User: The target is a PTS EIIA type-2 domain-containing protein from an Elusimicrobiota bacterium.

Target sequence: MLPFFPDKKDPPPPALGTPENLSAKVPGLVRPKKVRISKILSEDLVIRAPEGVGKNELIELLVNRLCESKGLKDPRLFLAKVLEREQGISTTLDTGLSLPHARTDSIKNIVAALALAPKGIVDPKQSDLTIKLMFLFFSSNRSEMLPLHLQLLRGVSSLFQPSLIEQLSAASNPAAALEIIRKVEAQ

Starting minibinder: MREELDEIMDELEDIFLRTPDDFGEETYKKLEEILEAAYIFVGSKDGDPLRPLFEEIRKLMSQ

This is the structural model for those sequences.
């Protein structure tokens, strides 16, 4: 694991397990089971992918927009972290969902952006998979935030099934798309 | 079945949060990616195809 991720001065992980690493009582393990996805998105962070854009170009577009919207000062750092993660185990699903993400010291709360790509973007590493929706997010590195990070991954993959992706592709503007998400989450 | 998968996922979170003295940072990055993949897969589908991988992870972490 990357060291447990306080967002300030990260100590190196202990070479030995320590009492604070005994996870049965880690704070955050009692955190809510669901992250409200419509609550972490805003209208300016829901876009349509430009025609002809590739996967990594869209990731960069979303990172830049997210950093501008949230006042994050170093978009190159965020881009490097998510592209590094993209070299690992794939986060593109056969449902049309792409989930580029990373954990970073630079934020305290989850930040996210969403792009709709109704014409589809081929995943260059998996040529049989087509991206119809990209949900890009960053989580804090702090150890108590790991359960929330994992529950967001589960929640996003559960929410953005093909039927919802199709509904969102038909939405006339970002506010309408966000309202559709909010309504489906409330069900 | 879903209750059994939730218990396995809770156990893997617990194991991941512990810091064994012999694991390198690269190994932990790979384990985190596997854990993330499990949560993504369970969210989108039944997690049964991942069960053998989870069992192998448990064996490695208990050494």
């Amino acid at each position: 694991m990357l060291p447990f991720f306080p967002d300030k001065k990260d100590p190196p992980p202990p070479a030995l397990g320590t009492p604070e690493n005994l996870s049965a009582k880690v704070p955050g393990l009692v955190r809510p089971k669901k992250v409200r996805i419509s609550k972490i998105l805003s209208e300016d962070l829901v876009i349509r992918a430009p025609e002809g854009v590739g996967k990594n170009e869209l990731i960069e577009l979303l990172v830049n927009r997210l950093c501008e919207s949230k006042g994050l000062k170093d978009p190159r750092l965020f881009l490097a972290k998510v592209l590094e993660r993209e070299q690992g185990i794939s986060t593109t699903l056969d449902t049309g969902l792409s989930l580029p993400h990373a954990r970073t010291d630079s934020i305290k709360n989850i930040v996210a952006a969403l792009a709709l790509a109704p014409k589809g973007i081929v995943d260059p590493k998996q040529s049989d998979l087509t991206i119809k929706l990209m949900f890009l997010f960053f989580s804090s590195n702090r150890s108590e935030m790991l359960p929330l990070h994992l529950q967001l991954l589960r929640g996003v993959s559960s929410l953005f099934q093909p039927s919802l992706i199709e509904q969102l592709s038909a939405a006339s503007n970002p506010a309408a798309a966000l309202e559709i998400i909010r309504k489906v989450e409330a069900q | 079945m879903r209750e059994e998968l939730d218990e396995i996922m809770d156990e893997l979170e617990d194991i991941f949060l512990r810091t064994p003295d012999d694991f390198g940072e690269e190994t932990y990055k790979k384990l985190e990616e596997i854990l993330e993949a499990a949560y993504i897969f369970v969210g989108s589908k039944d997690g049964d195809p991942l069960r053998p991988l989870f069992e192998e992870i448990r064996k490695l972490m208990s050494q």

Reply: Every structure and outcome here is predicted, and none rests on measurement.

User: The first mutant combines I34N and R51K. Binder I34, in helix 2, packs against target I89, while R51, in helix 3, has no lasting contact. Would you expect these mutations to destabilise the complex?

Reply: No, it is predicted to be stabilised, and this mutant becomes the reference. N34 only grazes I89, and K51 stays clear. The binder shifts, bringing E36 against target L150 and taking L17 off target V26. The contacts don't clearly explain the gain.

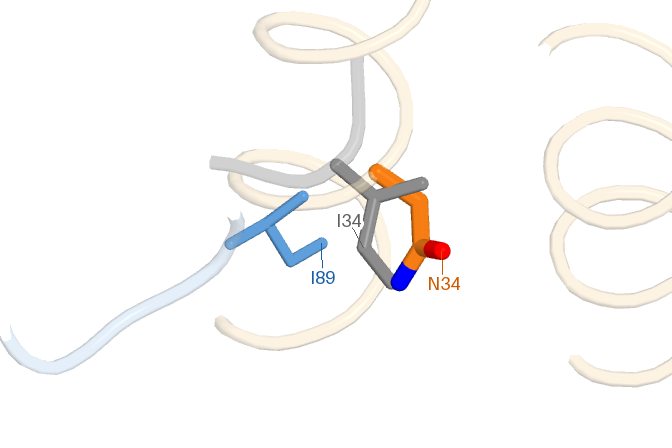
I34N beside target I89, with the old side chain gray, the new one orange and the target blue. Each close-up shows one of several predicted models, with close polar atoms joined by dashes; a bond that most other predictions lack is treated as absent in the text.

User: Is binding impaired by P20K, F41K and K45D? Binder P20, in a loop, is off the interface. F41 rests on target S90 and L93, and K45 hydrogen-bonds to target D94 and touches T95.

Reply: Not at all; predicted binding is enhanced, making this the reference. None of the new residues holds a contact, but helix 1 gains some: D10 meets target R31, E13 meets P147 and D14 meets K25. Giving up the old contacts may let the binder settle more favourably.

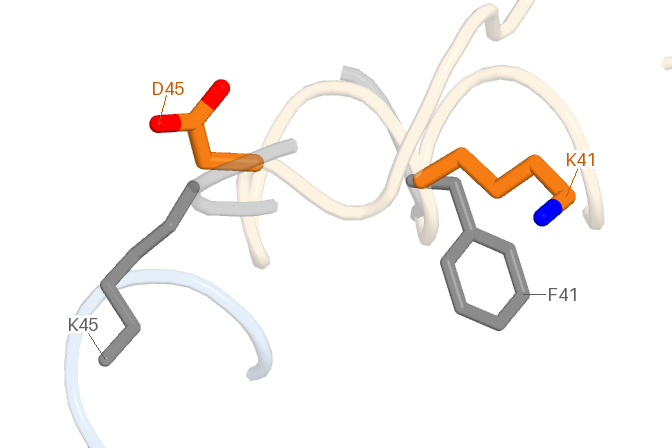
K45D and F41K, with no target residue near enough to draw.

User: Binder R18, in helix 1, hydrogen-bonds to the backbone of target A24, and Y39, in helix 2, lies against target L150 and R154. Are R18V and Y39L together harmful or helpful?

Reply: Harmful, the prediction says, so the reference stands. V18 touches target L16 but has no side-chain hydrogen-bond donor. L39 keeps L150 and loses R154, perhaps missing the broad ring that can lie against arginine. Either loss could be responsible.

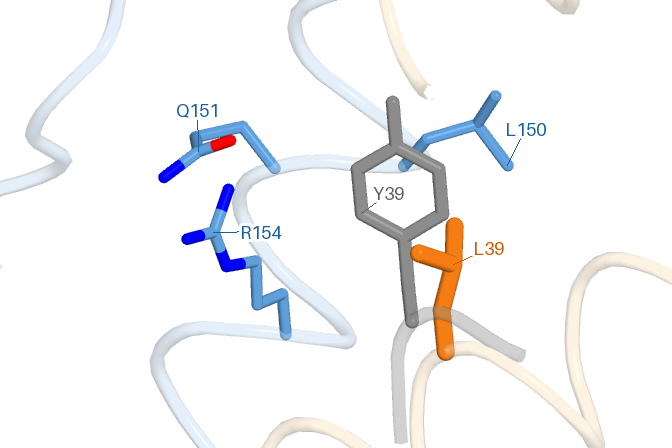
Y39L with target L150, Q151 and R154.

User: Binder E13 and D14 both form salt bridges with target R31. E13 also touches target P147 and L150, D14 touches K25, and F16 packs against L146. Is it true that E13R, D14T and F16L would leave binding unaffected?

Reply: No, binding is expected to drop, and they are discarded. R13 and T14 lose their hold, and the smaller L16 scarcely reaches target L146. Stripping two acids from beside an arginine is a likely cost, though weaker packing may contribute.

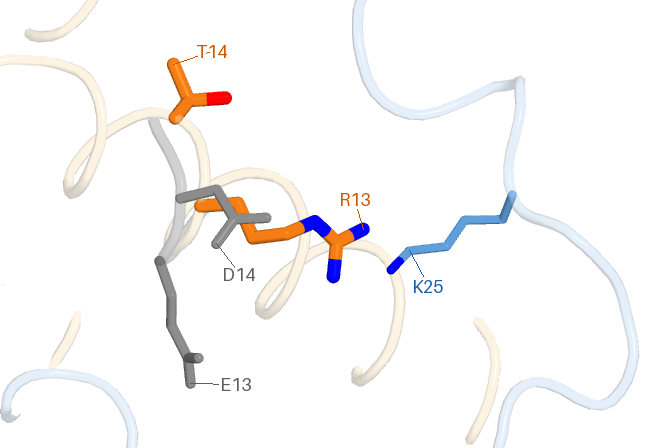
E13R and D14T near target K25.

User: Binder I8, in helix 1, has no consistent target contact. Predict the outcome of I8R on complex formation.

Reply: Complex formation is predicted to be favoured, and this becomes the reference. R8 makes no contact either, but the binder moves: M9 meets target R154, D14 hydrogen-bonds to the backbone of target V26, and R18 packs against V26. The benefit seems to be indirect, through the seating of helix 1.

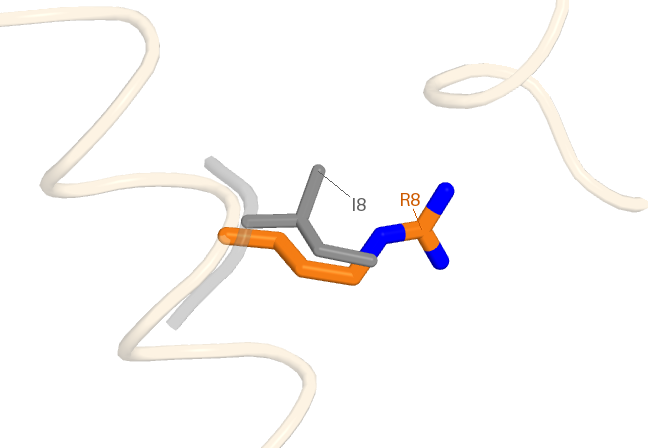
I8R, with no target residue close enough to show.

User: Binder E11, on the same helix, is also off the interface. Up, down or flat: binding after E11R?

Reply: Flat, as modelled, so the reference is unchanged. R11 finds no stable partner, which probably explains why reversing the charge matters so little.

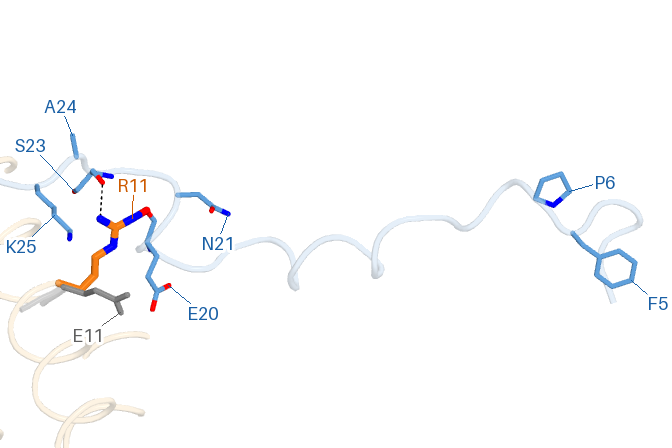
E11R amid target residues including F5, N21, S23 and K25.

User: Would you expect F16T to destabilise the complex? Binder F16 packs against target L146.

Reply: Yes, the complex is predicted to be destabilised, and F16 stays. T16 still touches L146, and binder D10 gains a salt bridge to target R31, but R18 leaves target V26. A small polar side chain presumably covers the leucine less well than a phenyl ring.

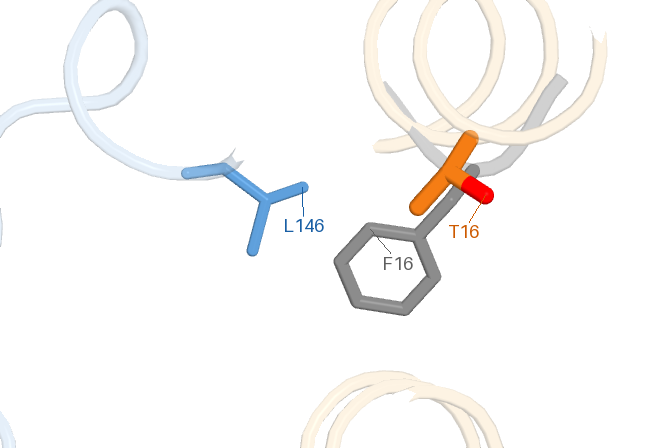
F16T against target L146.

User: Binder D6 pairs with target R154 and touches K33. D14 pairs with target R31, packs against K25 and V26, and hydrogen-bonds to V26's backbone. Is binding impaired by D6E with D14K?

Reply: Yes, predicted binding is impaired, so neither is kept. E6 forms salt bridges with both R31 and R154, but K14 loses every contact, and binder R18 lets go of target A24. Lysine is the likelier culprit, since it brings positive charge to a basic loop, though the pair doesn't isolate it.

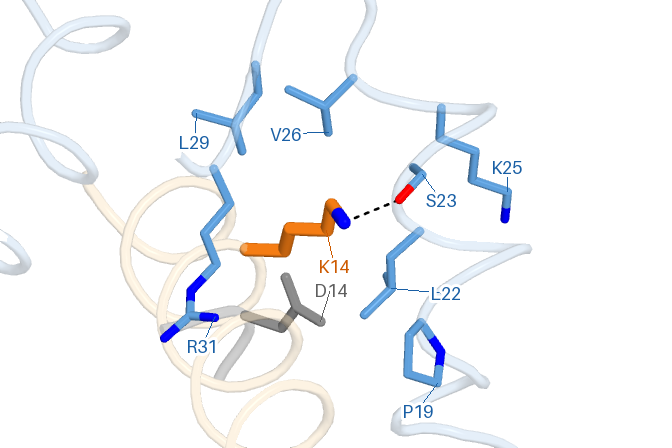
D14K near target residues including K25, V26 and R31.

User: Binder G43, in helix 2, only brushes target R154, S157, S158 and Q161. Is G43Y harmful or helpful?

Reply: It is computed to be harmful, and glycine stays. Y43 packs against R154 and hydrogen-bonds to it, but binder S44 loses its backbone hydrogen bond to S157. The ring may prop the end of the helix away from the target.

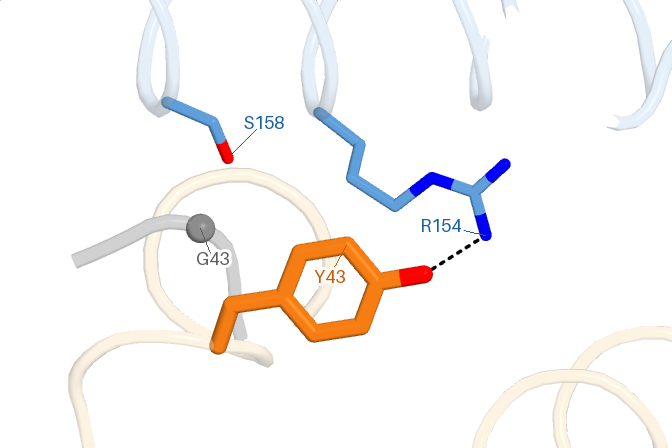
G43Y with target R154 and S158.

User: Binder E36, in helix 2, forms a salt bridge with target R85, hydrogen-bonds to H101 and H149, and packs against H101 and L153. Is it true that E36V would leave binding unaffected?

Reply: No, predicted binding falls sharply, and the mutation is rejected. V36 retains only L153. Valine is short and nonpolar, so it probably leaves the arginine and both histidines without the partner that one carboxylate supplied.

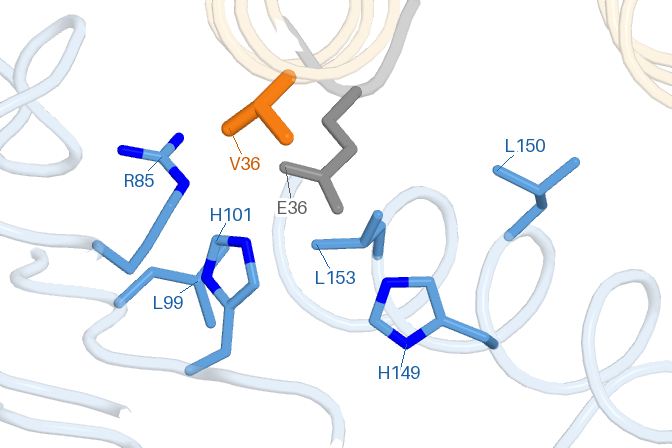
E36V among target R85, L99, H101, H149, L150 and L153.

User: Predict the outcome of E11F, I15F and F16W on complex formation. Binder E11 and I15 have no regular contacts, while F16 rests on target L146.

Reply: Complex formation is predicted to be disfavoured, so the reference holds. F11 reaches target L22 and S23, F15 grazes L22, and W16 keeps L146. However, binder D10 and D14 lose hydrogen bonds to target R31 and V26, respectively. The added bulk may unseat helix 1.

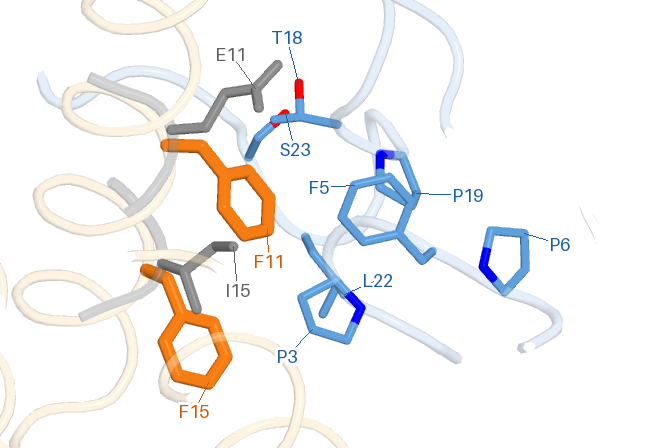
E11F and I15F near target residues including F5, L22 and S23.

User: Binder E13 pairs with target R31 and touches P147, E32 pairs with target R103, and N34 skims target I89. Up, down or flat: binding after E13Y, E32S and N34S?

Reply: Far down in the prediction, and none is carried forward. Y13 packs against target L146, P147 and L150, S32 loses contact, and S34 still skims I89. The extra hydrophobic packing apparently cannot repay the lost salt bridges, though the blame can't be divided.

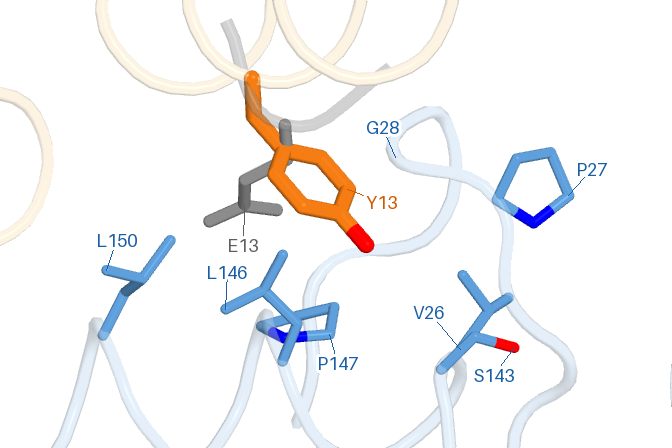
E13Y with target residues including L146, P147 and L150.

User: Would you expect E11R with E33Q to destabilise the complex? Binder E11 is free, while E33 packs against target R85 and I89 and hydrogen-bonds to I89's backbone.

Reply: No, predicted stability stays about the same, and so does the reference. R11 just reaches target L22, and Q33 reproduces the glutamate's contacts. Shape and hydrogen bonding seem to matter more than charge at position 33.

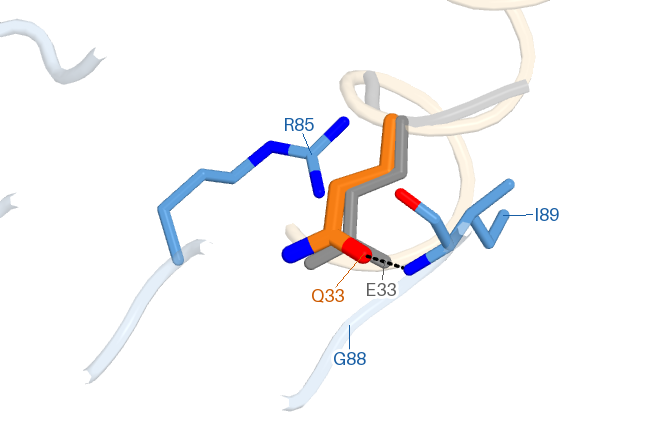
E33Q beside target R85, G88 and I89.

User: Binder E7, in helix 1, has no persistent target contact. Is binding impaired by E7R?

Reply: No, it is predicted to be preserved, with no gain to displace the reference. R7 also stays unengaged, suggesting a tolerant position, although binder R18 loses its hydrogen bond to target A24.

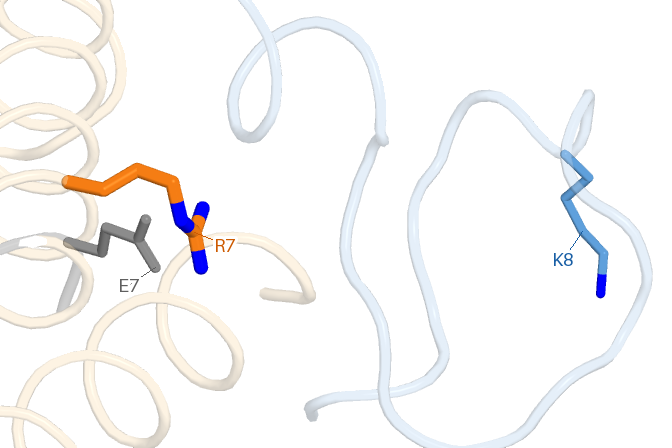
E7R near target K8.

User: Binder M9 packs against target R154, and the backbone of binder S44 hydrogen-bonds to target S157. Are M9E and S44T together harmful or helpful?

Reply: Very harmful, by prediction, so both are dropped. E9 hydrogen-bonds to target Q151 instead of pairing with R154, and T44 touches S157 without the backbone bond. Binder R18 also leaves target V26. Losing methionine's nonpolar packing or adding a branched side chain at 44 could each be to blame.

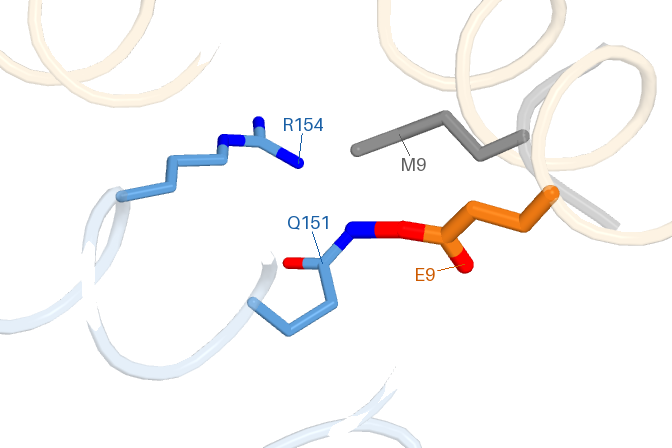
M9E with target Q151 and R154.

User: Which design is best overall?

Reply: The reference carrying I8R, P20K, I34N, F41K, K45D and R51K. It is predicted to bind far better than the start, with a confidently modelled interface, although none of those new residues makes a firm target contact.

Final sequence: MREELDERMDELEDIFLRTKDDFGEETYKKLEENLEAAYIKVGSDDGDPLKPLFEEIRKLMSQ

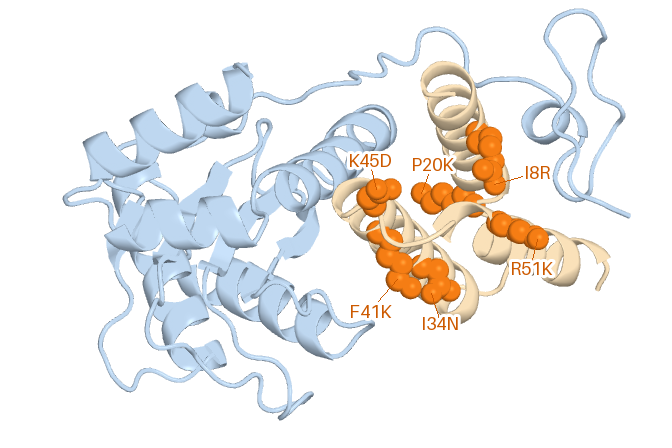
The whole final complex, with the target pale blue, the binder pale orange and the changed side chains as orange spheres.

User: What does this target want from a binder?

Reply: The predictions favour acids facing its basic residues. The clearest case is binder E36, against target R85, H101 and H149. Grouped mutations also support E13 and D14 at target R31, and E32 at R103, while D6 pairs with R154 and D10 with K33.

They also favour nonpolar packing, with phenylalanine over threonine at binder 16, against target L146. Binder M9 and Y39 on target R154, and R18 on the backbone around target A24, look worth keeping, though none is tested alone. The same goes for the untested L17, near target V26 and L29, and I40, among target L93, L99 and L153. Binder positions 7 and 11 tolerate arginine, and 33 accepts glutamine.

The predictions argue against removing the interface acids, adding bulk at binder 43, or loading helix 1 with larger aromatics. A new contact seems to help only if the existing polar network stays in place.